Researcher: The binder covers a mostly helical surface of bacterial shikimate dehydrogenase, where leucines and aromatic rings lie among polar and charged residues.

The target sequence is: MATYTPADRPTLYFIGVTTKSSSIMKVFPAWADLLRLGDVTIKGIDFPPGASPESYRAAVAFIKQDPLSLGALVTTHKIDLFNACGDLFDHVDPLAALLGETSCLAKHDGKLHCYAKDPISSGLTLEGFLPEHAFEQPREVLILGAGGACIAISWYLMHPSRGNNRPARLIVSDRSEKRLAELAALHQQFDPDFHVSYHLVQSAIESDALINALAPGSVIINATGMGKDLPGSPISSAAHFPENSIVWELNYRGELTFLHQARSQQQAQQLQLEDGWNYFIHGWTQVIAEVFELPADAVTNKAFNSLSDCAARVSGQENAR

The starting minibinder is: MSKDDFTFKQVMDGLKRMADLDDPEIRKAIEEAEAAEGPEGKIDPESARAMNKLLWLILRKSR

Modeller: Every structure and binding outcome here is a computational estimate, with nothing measured. The binder has 63 residues, and the target residues we discuss all have higher numbers than that.

Researcher: Binder N52, in helix 3, hydrogen-bonds to target W155 and, through its backbone, H159. Is the effect of N52F on affinity positive, negative, or null?

Modeller: Positive, as predicted, so this mutant becomes the template on which we build. F52 keeps the backbone bond and nestles among L98, L99, W155, Q189 and F190, while binder R49 loses touch with F190. This largely hydrophobic pocket probably suits a ring better than an amide.

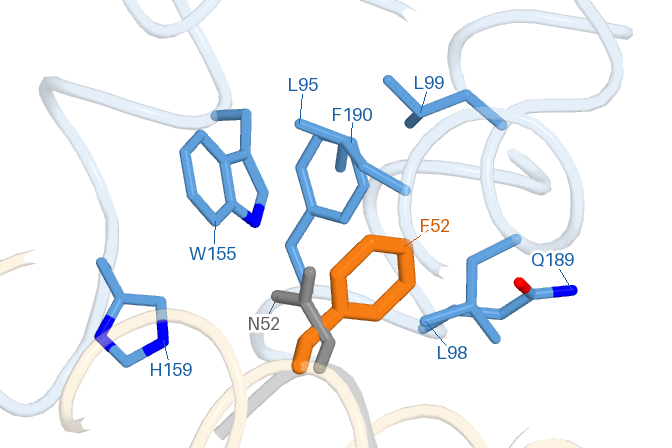
N52F near target L98, W155 and F190, with the old side chain gray, the new one orange and target residues blue. Throughout, dashed lines are the polar contacts of just the one model drawn; only those that persist from model to model count as bonds in the text.

Researcher: Binder K3 hydrogen-bonds to Q189 and the L98 backbone, F52 fills that pocket, and L59 touches I120 and W155. K3F, F52Y and L59M together: keep or toss?

Modeller: Toss; predicted binding worsens sharply, and no reliable pose emerges. Burying tyrosine's hydroxyl may be costly, but any of the three mutations could be responsible.

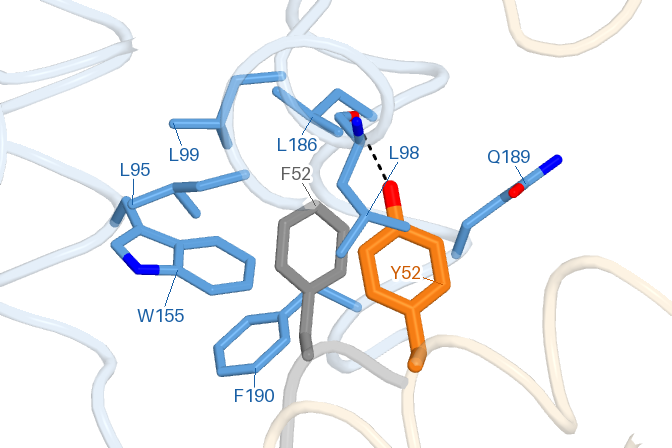
F52Y near target L98, W155 and F190.

Researcher: What does F52G, removing the ring from among L98, W155 and F190, do to the strength of the complex?

Modeller: It weakens the modelled complex greatly, leaving the binder's placement uncertain. Glycine presumably leaves the pocket empty and may also loosen helix 3.

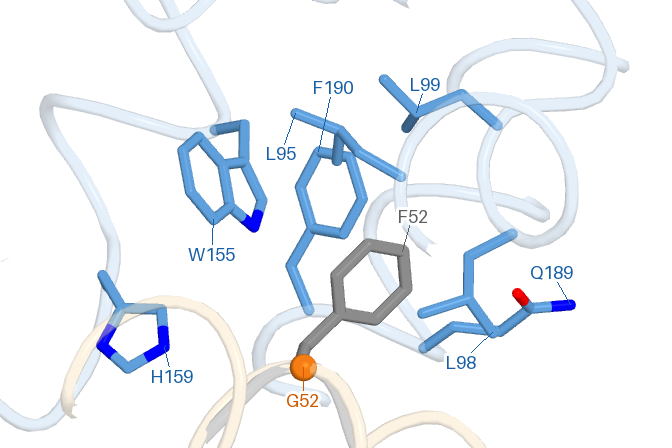
F52G laid onto the template's pose, near target L98, W155 and F190.

Researcher: Binder L15, in helix 1, rests on P94, and F52 occupies the pocket. Before I order L15R with F52V, does the pair hurt binding?

Modeller: Yes, predicted binding suffers badly, with no dependable pose. Valine may be too short for the pocket, and arginine may sit poorly against proline; their effects cannot be separated.

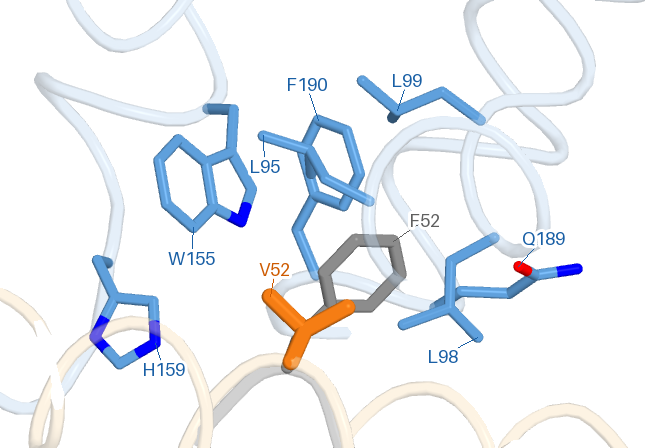
F52V laid onto the template's pose, near target L99, W155 and F190.

Researcher: Binder M18, also in helix 1, touches P94 too. How does binding shift, if at all, with M18A?

Modeller: Steeply downward in the prediction, and the binder cannot be placed with confidence. That contact alone hardly explains so large a loss; methionine may also support the binder's fold.

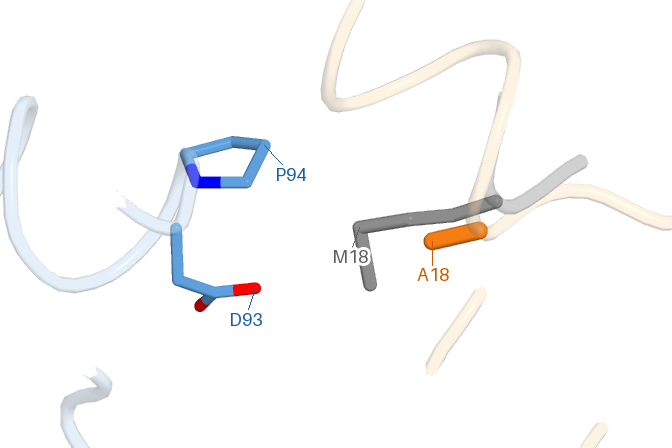
M18A near target D93 and P94.

Researcher: Binder F6, in the N-terminal loop, lies against F82, V92 and A97. Is the effect of F6L positive, negative, or null?

Modeller: Negative for computed affinity. L6 reaches only A97, binder M1 moves its backbone bond from N83 to G86, and K3 loses its bond to Q189. Leucine seems too small to span this patch.

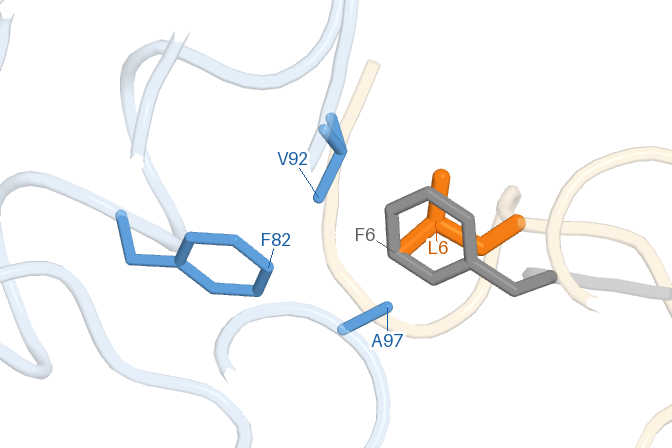
F6L near target F82, V92 and A97.

Researcher: F6W enlarges the ring on that patch, and P45I changes a helix 3 residue with no lasting target contact. Keep or toss?

Modeller: Toss; modelled binding worsens. W6 touches only V92, and I45 meets Q188. Binder K53 leaves H159, and R63 loses its salt bridge to E127. Tryptophan may be too bulky, though P45I could share the blame.

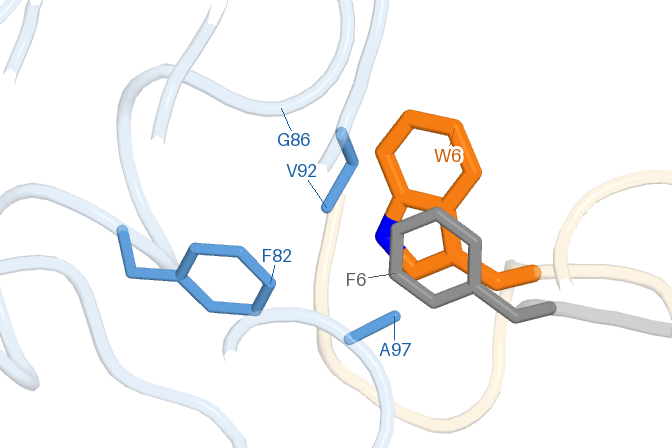
F6W near target F82, V92 and A97.

Researcher: What does F6Y, adding a hydroxyl to that same ring, do to the strength of the complex?

Modeller: Nothing notable is predicted, and the template keeps F6. Y6 still covers F82, V92 and A97, suggesting that a ring of this size fits. K3's bond to Q189 and K53's contact with H159 disappear at little apparent cost.

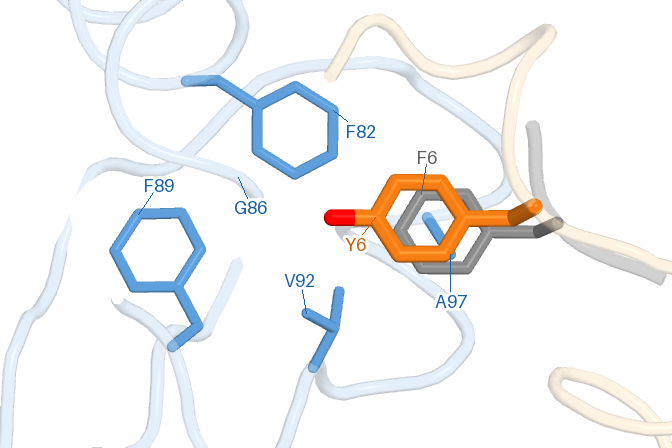
F6Y near target F82, V92 and A97.

Researcher: In the template, loop residue K3 hydrogen-bonds to Q189 and the L98 backbone. Before I put K3S on the order sheet, does it hurt binding?

Modeller: Yes, binding is expected to suffer. S3 merely grazes N83, probably because serine is too short to reach lysine's partners.

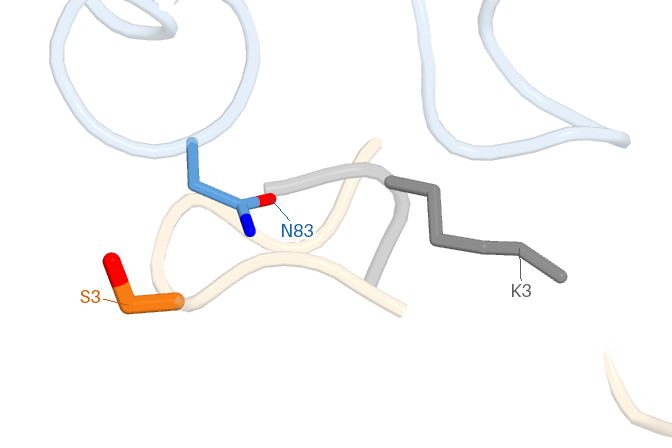
K3S near target N83, with the old binder laid onto the new pose.

Researcher: In helix 1, L15 rests on P94, while R17 has no consistent target partner. How does binding shift with L15A plus R17E?

Modeller: Predicted binding shifts upward, and both mutations join the template. A15 only brushes P94, as E17 does H91. However, binder I43 now reaches L98, F52 adds L95, and L55 gains P94. A smaller residue at 15 may let the binder settle closer, although this pair alone cannot assign credit.

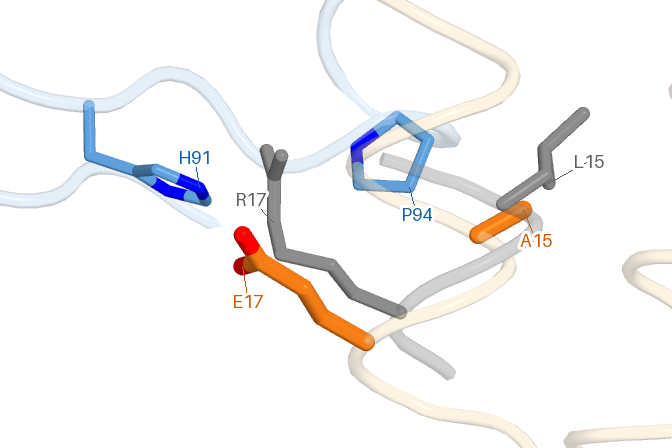
L15A and R17E near target H91 and P94.

Researcher: Binder loop residue I43 touches L98. In helix 3, A48 meets Q189, and W56 lies against W155, Y156, H159, S161 and R162, hydrogen-bonding to S161. Is the combined effect of I43Y, A48N and W56Y positive, negative, or null?

Modeller: Strongly negative for predicted affinity, with no trustworthy pose to inspect. Losing tryptophan's broad surface is a plausible cause, but so is crowding at 43 or 48.

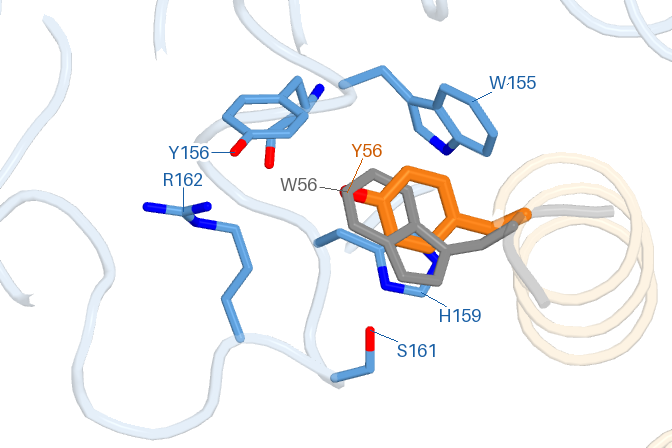
W56Y laid onto the template's pose, near target W155, H159 and R162.

Researcher: Also in helix 3, R49 leans on Q189 and P192, and K53 skims H159. R49N with K53Q: keep or toss?

Modeller: Toss; computed binding worsens. Yet N49 hydrogen-bonds to the backbones of Q189 and F190, and Q53 rests against H159, so the contacts do not readily explain it. Losing arginine's reach or the positive charges might matter.

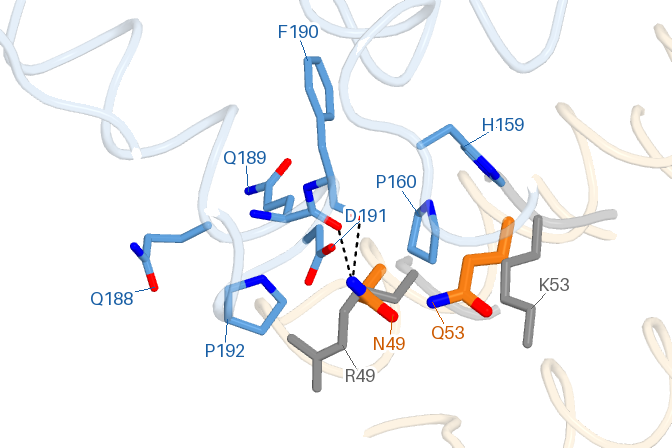
R49N and K53Q near target H159, Q189, F190 and P192.

Researcher: With F6 on F82, V92 and A97, and K53 just reaching H159, what does F6L plus K53T do to the complex?

Modeller: It weakens it, by prediction. T53 contacts H159, but L6 again retains only A97, and M1's backbone bond again moves to G86. The resemblance to F6L alone suggests that leucine contributes to the loss.

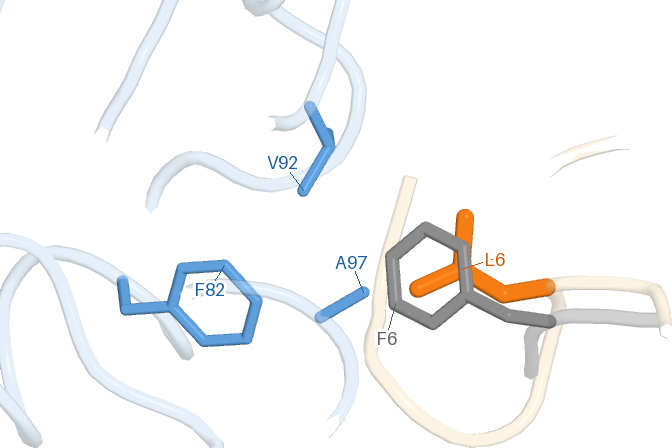
F6L beside target F82, V92 and A97.

Researcher: Binder A15 only brushes P94. Before I order the reversal, A15L, does it hurt binding?

Modeller: Yes, predicted binding suffers. L15 presses on P94 again, while the contacts gained by I43, F52 and L55 vanish. Because E17 stays, this mutant isolates alanine's benefit. Leucine probably props the neighboring residues away from the target.

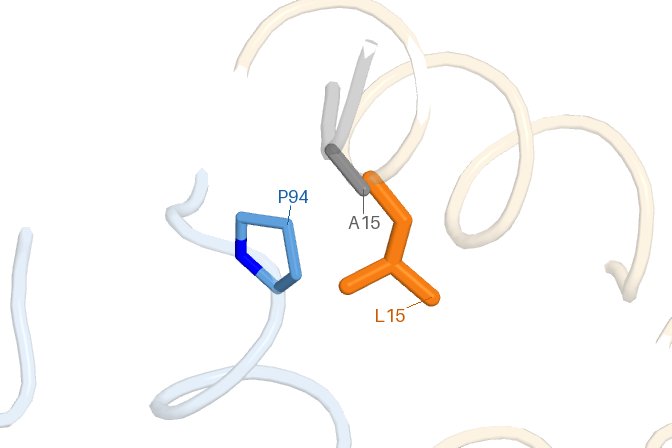
A15L near target P94.

Researcher: Binder loop residue S2 grazes N83, and E17 grazes H91. How does binding shift with S2Q plus E17L?

Modeller: Downward, as modelled. Q2 still skims N83, L17 has no stable target contact, and K53 settles against H159. These small changes explain little; an exposed leucine might be unfavorable, but neither mutation is isolated.

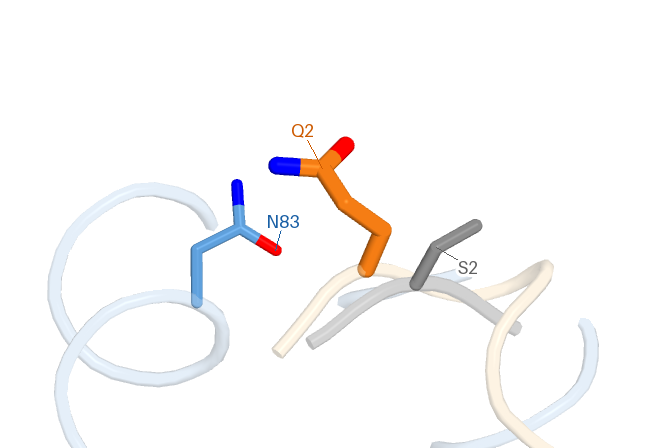
S2Q near target N83.

Researcher: In this template K3 touches L186. In helix 3, A50 has no regular target partner, and L59 meets I120 and W155. Is the effect of K3R, A50L and L59I positive, negative, or null?

Modeller: Positive for predicted affinity, and all three enter the template. R3 lies against L98 and hydrogen-bonds to Q189, L50 stays off the target, and I59 keeps leucine's partners. Binder K53 also gains H159, and R63 gains L124. Arginine's reach may help, but no single mutation can claim the gain.

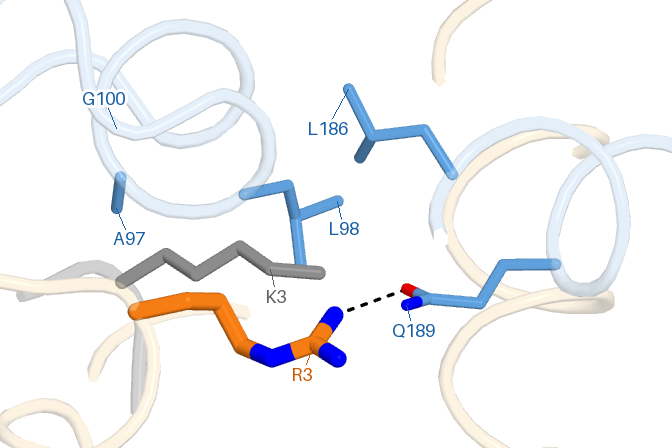
K3R near target L98, L186 and Q189.

Researcher: Binder A36, in helix 2, makes no sustained contact with the target. A36S: keep or toss?

Modeller: Either; predicted binding is about the same, so the template retains alanine. S36 also stays clear of the target, which probably explains the tolerance.

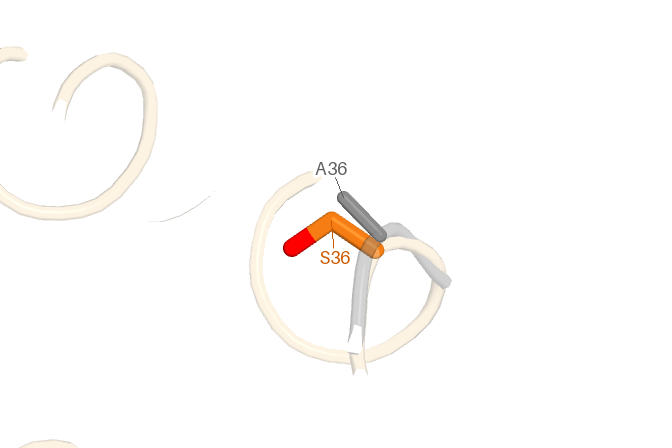
A36S, with no target residue close enough to be drawn.

Researcher: Which design is best overall?

Modeller: The one carrying K3R, L15A, R17E, A50L, N52F and L59I. It is predicted to bind far better than the start, with a confidently modelled interface.

Its sequence is: MSRDDFTFKQVMDGAKEMADLDDPEIRKAIEEAEAAEGPEGKIDPESARLMFKLLWLIIRKSR

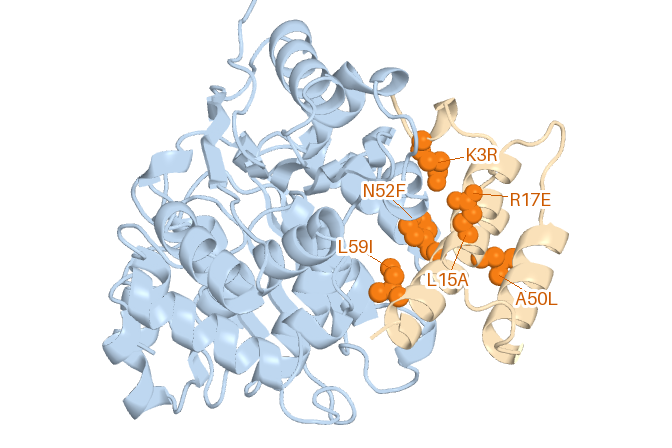
The whole final complex, with the target pale blue, the binder pale orange and side chains that differ from the start as orange spheres.

Researcher: What does this target want from a binder?

Modeller: The predictions favor a hydrophobic face on helix 3, centered on phenylalanine at 52 in the target pocket lined by L95, L98, L99, W155 and F190. Binder M51, L55, W56 and I59 extend that face, though their individual contributions are not isolated. Beside target P94, the predictions favor a small alanine at 15 and a long methionine at 18. Position 6 suits phenylalanine or tyrosine, and position 3 a long, positive side chain. At the edge, binder R60 and R63 form salt bridges with target E127.

They argue against glycine at 52, alanine at 18, leucine at 6 or 15, and serine at 3. Tyrosine or valine at 52, tryptophan at 6 and tyrosine at 56 also look risky, although each appears only alongside other mutations.